Biochemist: The target is a hydrolase from Actinomycetes, with this sequence: MTFPAAVLWDMDGTLVDTEPYWIETEFAMAERHGGSWSTEHALNLVGRALLDSAAYIREHMGIELTPEQIVDELLDGVVERVEREVPWRPGARELLADLGAAGVPCGLVTMSWTRFVDPILALLPRDSFASVVTGDRVERGKPHPDPYLLAAAELGVDPVDCLAIEDSQTGATSAVAAGCVVLCVPHHVPVPPGERRVFAETLTGLDAHGLADVVRAASPA

The starting minibinder is: MTEEEKKQALIEELISVFRGMNKNAEEYIREAGSKMSVAELRAQVKLHKKWGERYAKMVEEFDGPR

A model of the two together, with the target as the first chain:
């Protein structure tokens, strides 16, 4: 039985079902500033770095804000929403707790910025994540491997021995590029199959032993 | 149908699920799909058809008339 050396968690769509909050905030922004928006546009942003999303929004929503102003308004909107309710993805907290009990270190690897991440993490045991890599901590975000490489380095582990959990193509690409096996749990956007990707519909019922099985399934004989 | 014909049909079905969302996905799916069993491809199609149902629901919620 070989547990992964660490489990590296995506946040939005994986730990928490927050994509609806981002989408709602984007539609409210379009209404406020006289732009136009659609679910198709919103879903193209899932997993992207926040400034890249803001540049896309500026262009396609057709509003006069700078990318930096767009980021600030997006963060205002999603922070307000999670402060009212954090929408945990089913099974995520149970799996995180079981990994802690099994002595498997966890890291958080998110393109969300610290301002949005902090109120969510405040509701978890303090030591839940031994490394927290946010979008405002990296020069190159997902799909580049850098966020996952940084998390593995902070945990003192080789990324090839790590398991990532992701809900998006952008995130899964980042994790595979770092050398991780990836458990893909798509929810709001499809994730194509690929090398080192294993799929589950839900985290419900998974534990540390289940994740050891995922690593084994991704490693052909 | 031969095993290879079943695989190609399932690969095309999977590409159809991604249609319009990511034009680079087709080549990626063909490459990945060529390395998968028929059973694995069926599971992928089933999983990603649920996405289409969720997408339609989100469009109704956010894009629909108020």
């Amino acid at each position: 039985m070989t547990f992964p050396a660490a489990v590296l968690w995506d946040m939005d769509g994986t730990l928490v079902d927050t994509e609806p909050y981002w989408i709602e905030t984007e539609f409210a922004m379009a209404e406020r500033h006289g732009g136009s928006w659609s679910t198709e546009h919103a879903l193209n942003l899932v997993g992207r770095a926040l400034l890249d999303s803001a540049a896309y929004i500026r262009e396609h929503m057709g509003i006069e804000l700078t990318p930096e102003q767009i980021v600030d308004e997006l963060l205002d909107g999603v922070v307000e929403r999670v402060e009212r309710e954090v929408p945990w993805r089913p099974g995520a907290r149970e799996l995180l707790a079981d990994l802690g009990a099994a002595g498997v270190p966890c890291g958080l690897v998110t393109m969300s910025w610290t301002r949005f991440v902090d109120p969510i993490l405040a509701l978890l045991p303090r030591d839940s994540f031994a490394s927290v890599v946010t979008g405002d901590r990296v020069e190159r975000g997902k799909p580049h491997p850098d966020p996952y490489l940084l998390a593995a380095a902070e945990l003192g582990v080789d990324p090839v021995d790590c398991l990532a959990i992701e809900d998006s193509q952008t995130g899964a690409t980042s994790a595979v590029a770092a050398g991780c096996v990836v458990l893909c749990v798509p929810h709001h956007v499809p994730v194509p199959p690929g090398e080192r990707r294993v799929f589950a519909e839900t985290l419900t019922g998974l534990d540390a032993h289940g994740l050891a099985d995922v690593v084994r399934a991704a490693s052909p004989a | 149908m031969t095993e290879e014909e079943k695989k190609q049909a399932l690969i095309e079905e999977l590409i159809s699920v991604f249609r319009g969302m990511n034009k680079n996905a087709e080549e990626y799916i063909r490459e990945a799909g060529s390395k998968m069993s028929v059973a694995e491809l069926r599971a992928q199609v089933k999983l990603h058809k649920k996405w289409g149902e969720r997408y339609a629901k989100m469009v109704e919620e956010f894009d629909g008339p108020r």

Structural biologist: Every structure and binding outcome here is a computed prediction rather than a measurement.

Biochemist: The first trial is M58L, in binder helix 3, where methionine rests against target I23, L43 and H188. Does it reduce affinity?

Structural biologist: Yes, predicted affinity seems to decrease, so the start remains the working design. No reliable bound arrangement emerges. Branched leucine may fit less easily than flexible methionine in this particular design.

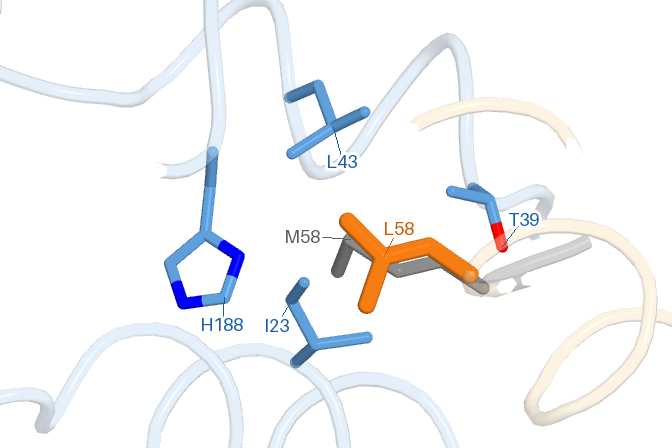
M58L beside target I23, L43 and H188, with the old side chain gray, the new one orange and target residues blue. Each close-up shows one of several predicted models, with close polar atoms joined by dashes; the text counts only contacts that most of the models share.

Biochemist: Further along that helix, binder F62 lies against target I23, E24 and F27. What is the expected outcome of F62L?

Structural biologist: Predicted binding is greatly impaired, and F62 stays. The variant cannot be placed with confidence, but leucine probably lacks the broad face that the ring offers this target helix.

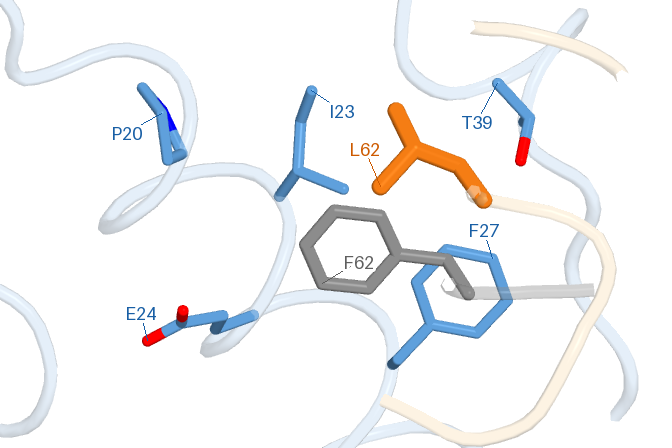
F62L with target P20, I23, E24, F27 and T39.

Biochemist: Binder K23 sits in a loop and makes no consistent target contact. True or false: K23F weakens binding.

Structural biologist: False, it is predicted to bind more strongly, and K23F joins the working design. The ring meets target Q169, P190 and P192, while binder W51 moves its hydrogen bond from the backbone of target H188 to that of P186. Covering the nonpolar proline rings probably supplies the gain.

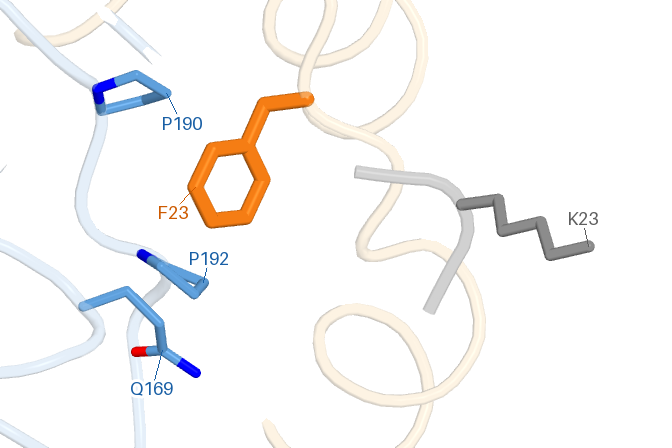
K23F near target Q169, P190 and P192, with the old binder laid onto the new pose.

Biochemist: F18, in binder helix 1, covers target P190, V191 and P192. What would you expect from F18Y?

Structural biologist: Expect much weaker binding, so F18 is kept. There is no dependable pose to inspect, but the added hydroxyl may be crowded or buried without a partner on this nonpolar patch.

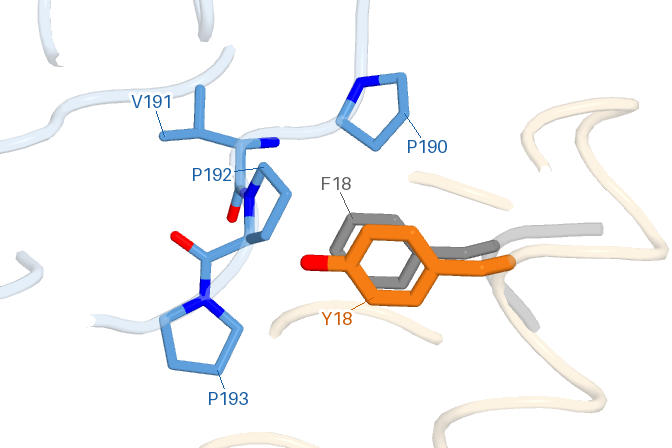
F18Y with target P190, V191, P192 and P193.

Biochemist: Binder loop residue N22 touches target E40. Would N22S outcompete the working design?

Structural biologist: Plausibly not; they look evenly matched in the predictions, and N22 stays. Serine also touches target E40, so one small polar residue apparently serves as well as the other.

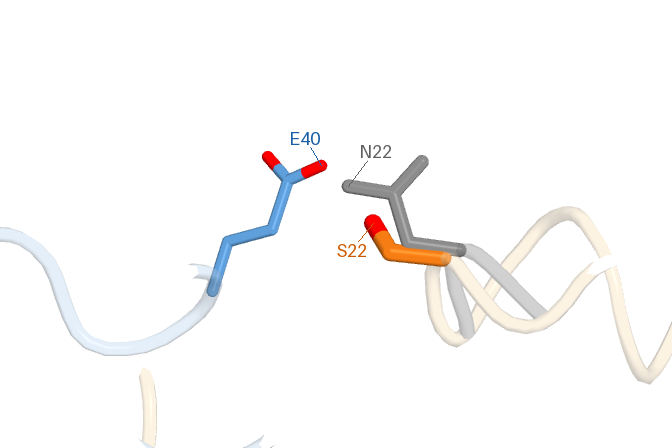
N22S beside target E40.

Biochemist: H48, in binder helix 3, contacts target P190 and hydrogen-bonds to the backbone of V191. Does H48L reduce affinity?

Structural biologist: Yes, computed affinity seems to fall sharply, and H48 is retained. The binder's placement becomes uncertain. Leucine cannot make that hydrogen bond, which probably leaves a polar backbone group on the target unsatisfied.

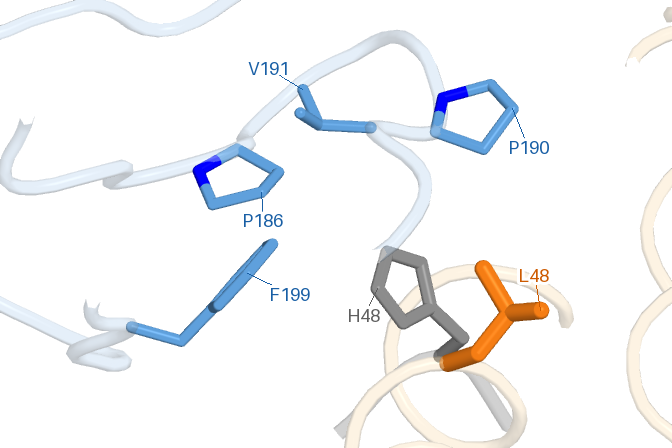
H48L among target P186, P190, V191 and F199.

Biochemist: In the working design, binder F62 meets target P20, I23, E24 and F27. Give me the expected outcome of F62W.

Structural biologist: Binding is predicted to be impaired, so the substitution is dropped. Tryptophan keeps those partners and adds target T39, but binder A32 loses target P193 and binder M58 loses target I23. The larger ring may nudge the binder out of its seat.

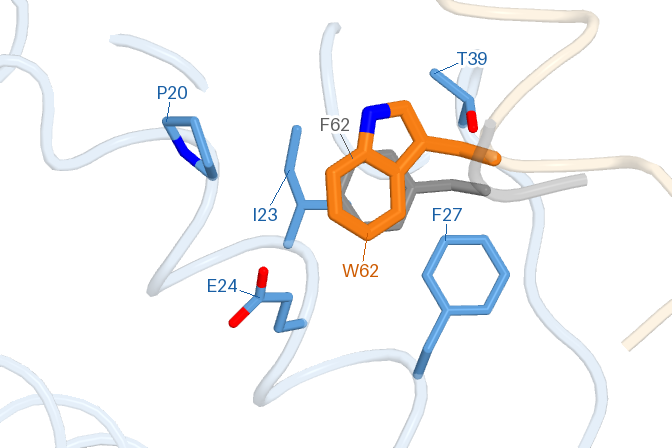
F62W with target P20, I23, E24, F27 and T39.

Biochemist: A25, in a binder loop, only grazes target P192. True or false: A25I makes a weaker binder.

Structural biologist: True, it is predicted to become far weaker, and alanine stays. No trustworthy complex results. My inference is that there is too little room here for a bulky, branched side chain.

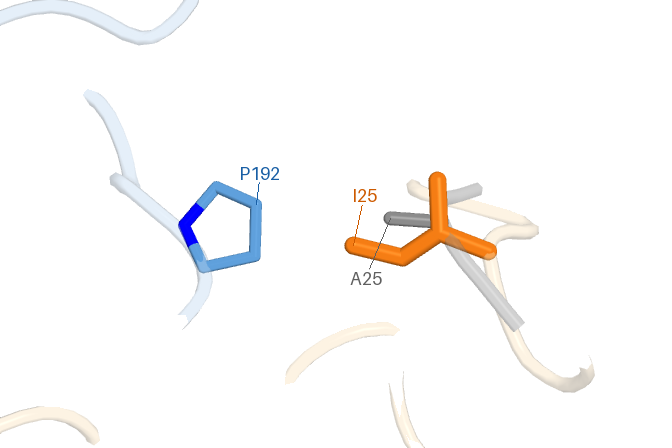
A25I beside target P192.

Biochemist: A32, in binder helix 2, sits against target P193. What would you expect from A32L?

Structural biologist: Expect much weaker binding, so A32 also remains. Without a settled pose the cause is uncertain, but alanine probably permits a close approach to the proline that leucine would obstruct.

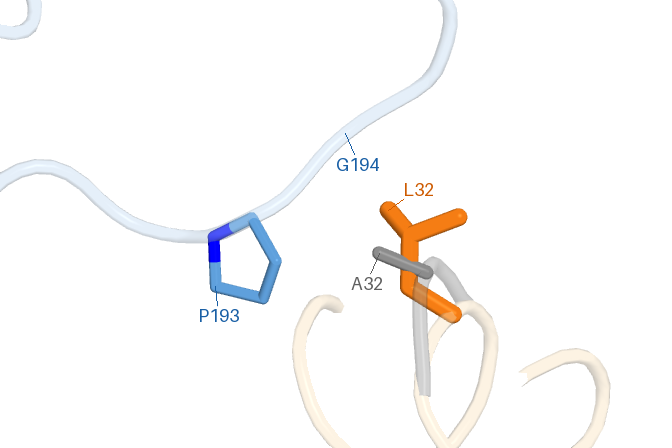
A32L near target P193 and G194.

Biochemist: Back to binder F62 and its patch of target P20, I23, E24 and F27. Would F62E outcompete the working design?

Structural biologist: No, it is predicted to lose, and it is set aside. Glutamate leaves that patch for target S38 and T39, hydrogen-bonding to the T39 backbone. Elsewhere, binder W51 loses its hydrogen bond to target P186. The new polar contact apparently cannot repay the lost packing, and target E24 may repel the added charge.

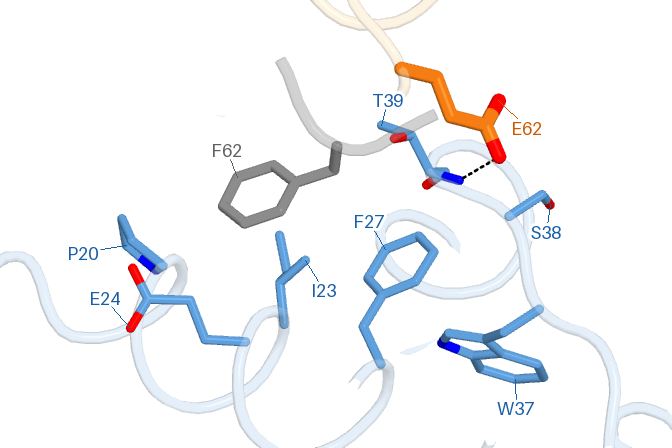
F62E with target P20, I23, E24, F27, S38 and T39.

Biochemist: F62V puts valine in place of that same ring on the target helix. Does it reduce affinity?

Structural biologist: Yes, modelled affinity seems to drop steeply, with no convincing pose, so F62 stays. Valine and leucine both fare worse than glutamate, which finds alternative contacts. That suggests hydrophobicity alone is not enough, and the patch needs phenylalanine's reach and shape.

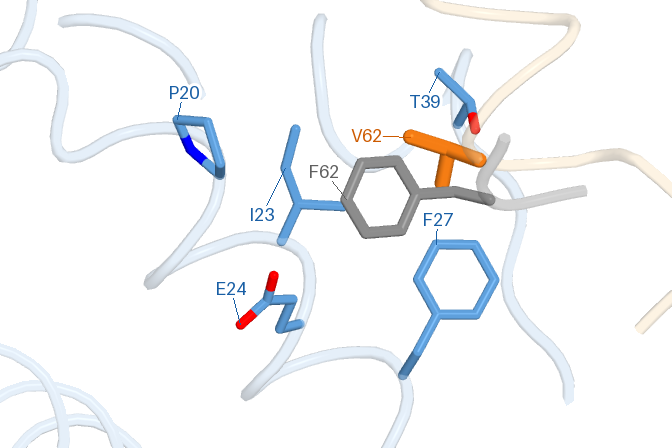
F62V with target P20, I23, E24, F27 and T39.

Biochemist: Y28, in binder helix 2, leans on target P192 and hydrogen-bonds to target R197. What is the expected outcome of Y28E?

Structural biologist: Predicted binding is improved, and Y28E is carried forward. Glutamate only brushes target Q169, P192 and P193. Binder W51 gains contact with target H187, while binder R66 loses target F27. These contacts do not readily explain the improvement.

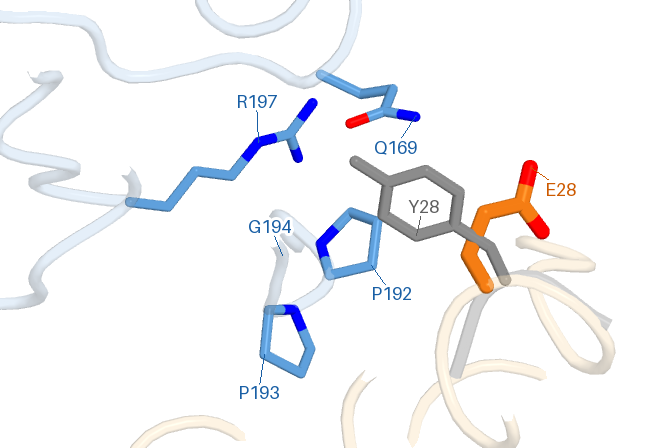
Y28E near target Q169, P192, P193 and R197.

Biochemist: Binder N22 now just skims target E40 from its loop. True or false: N22H weakens binding.

Structural biologist: False; predicted binding barely shifts, and N22 is kept. Histidine rests more fully against target E40, but as with serine, this contact seems to matter little.

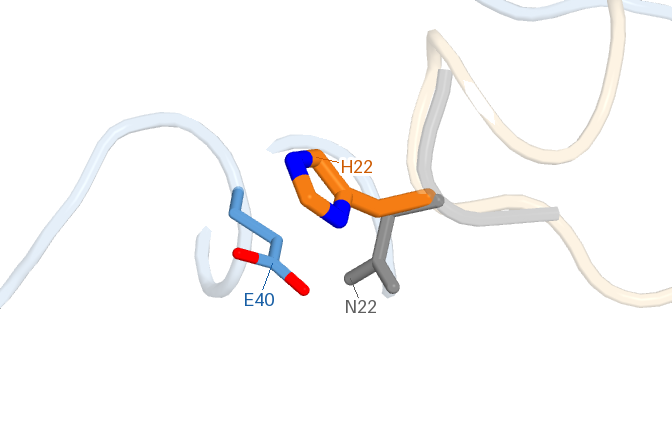
N22H beside target E40.

Biochemist: With K23F and Y28E in place, binder M58 touches target P20, I23 and H188. What would you expect from M58L in this trial?

Structural biologist: Expect roughly unchanged binding, so methionine stays. Leucine contacts target T39, L43 and H188, perhaps trading one patch for a comparable one. The same substitution is unfavorable in the starting design, so its effect appears to depend on the surrounding interface.

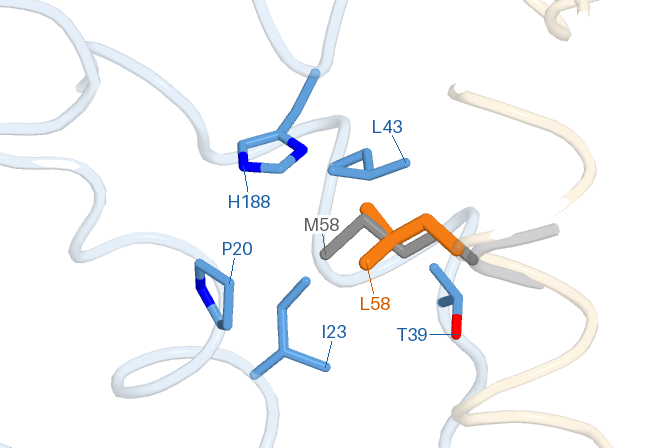
M58L among target P20, I23, T39, L43 and H188.

Biochemist: W51, in binder helix 3, lies against target P186 and H187 and hydrogen-bonds to the P186 backbone. Would W51V outcompete the working design?

Structural biologist: Yes, plausibly, and by a wide predicted margin, so W51V is adopted. Valine gives up the hydrogen bond and nestles against target P186, H188 and V189, while binder L47 loses target E201. A compact nonpolar side chain probably fits this target loop better than the bulky indole.

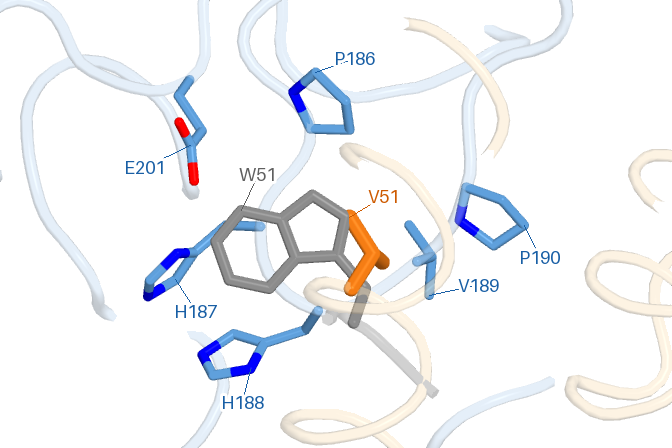
W51V with target P186, H187, H188, V189 and E201.

Biochemist: One helical turn along, binder Y55 rests on target L43. Does Y55D reduce affinity?

Structural biologist: No, predicted affinity seems steady, and Y55 remains. Aspartate makes only glancing contact with target L43 and H188, and binder L47 regains target E201. Either the tyrosine contributes little or the restored contact compensates.

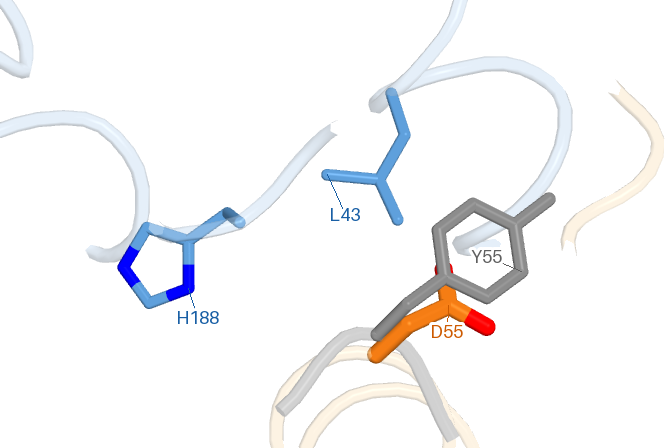
Y55D near target L43 and H188.

Biochemist: Binder loop residue F23 covers target Q169, P190 and P192. Give me the expected outcome of F23M.

Structural biologist: Predicted binding is comparable to the working design, which keeps F23. Methionine loses target Q169 but still reaches both prolines, suggesting that nonpolar coverage matters more here than aromaticity.

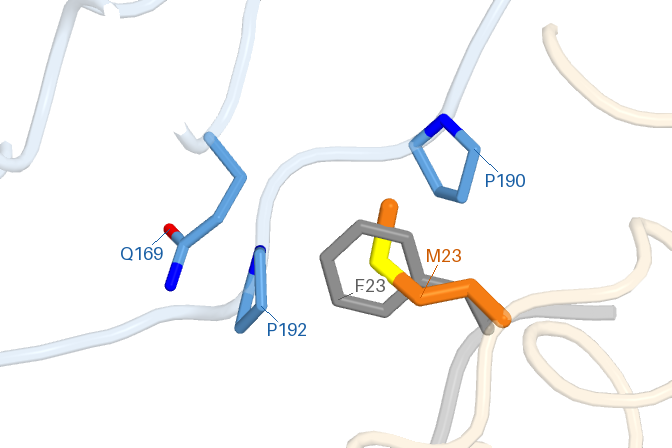
F23M with target Q169, P190 and P192.

Biochemist: In binder helix 3, M58 still meets target P20, I23 and H188. Would M58I outcompete the working design?

Structural biologist: Plausibly not; the predictions have them evenly matched, so M58 stays. Isoleucine touches target L43 and H188, and binder E61 comes close to the like-charged target E24, with no evident net cost. In this background, the position seems to accept several nonpolar shapes.

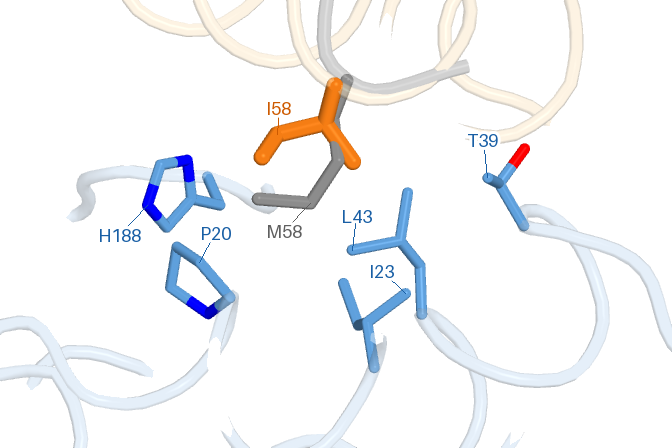
M58I among target P20, I23, T39, L43 and H188.

Biochemist: Which design is best overall?

Structural biologist: The one carrying K23F, Y28E and W51V, which has a confidently modelled interface and is predicted to bind far better than the start. Its sequence is: MTEEEKKQALIEELISVFRGMNFNAEEEIREAGSKMSVAELRAQVKLHKKVGERYAKMVEEFDGPR

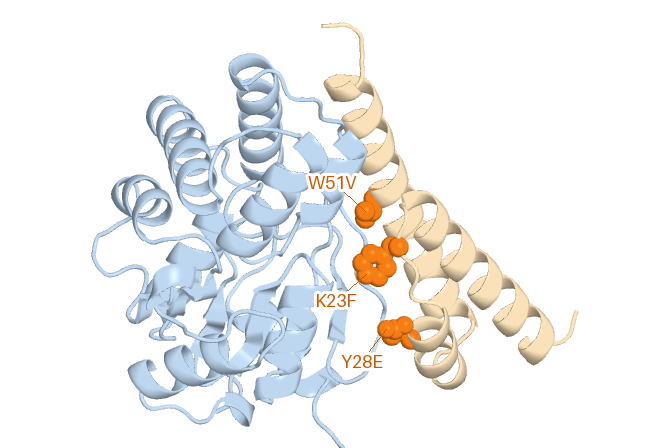
The whole final complex, with the target pale blue, the binder pale orange and the K23F, Y28E and W51V side chains as orange spheres.

Biochemist: So what does this target want from a binder?

Structural biologist: The predictions favor close nonpolar coverage of the target's proline-rich stretch from P186 to P193. On the binder, that means phenylalanine at 18, phenylalanine or methionine at 23, small alanines at 25 and 32, and compact valine at 51. Binder H48 adds a hydrogen bond to the backbone of that stretch. At the other patch, around target I23 and F27, phenylalanine is favored at binder 62, supported by a nonpolar residue at 58.

The modelled interface also pairs binder K50 with target E201 in a salt bridge, and binder R54 and D63 with target H187 and T39, respectively, through hydrogen bonds, although no trial tests these. Glutamate is favored over tyrosine at binder 28 for unclear reasons, while 22 and 55 tolerate the substitutions tried.

The predictions argue against adding bulk at binder 25 or 32, a hydroxyl at 18, leucine at 48, tryptophan at 51, or any of the tested replacements at 62. Fit appears to count for more than sheer size, and an extra contact or hydrogen bond need not improve predicted binding.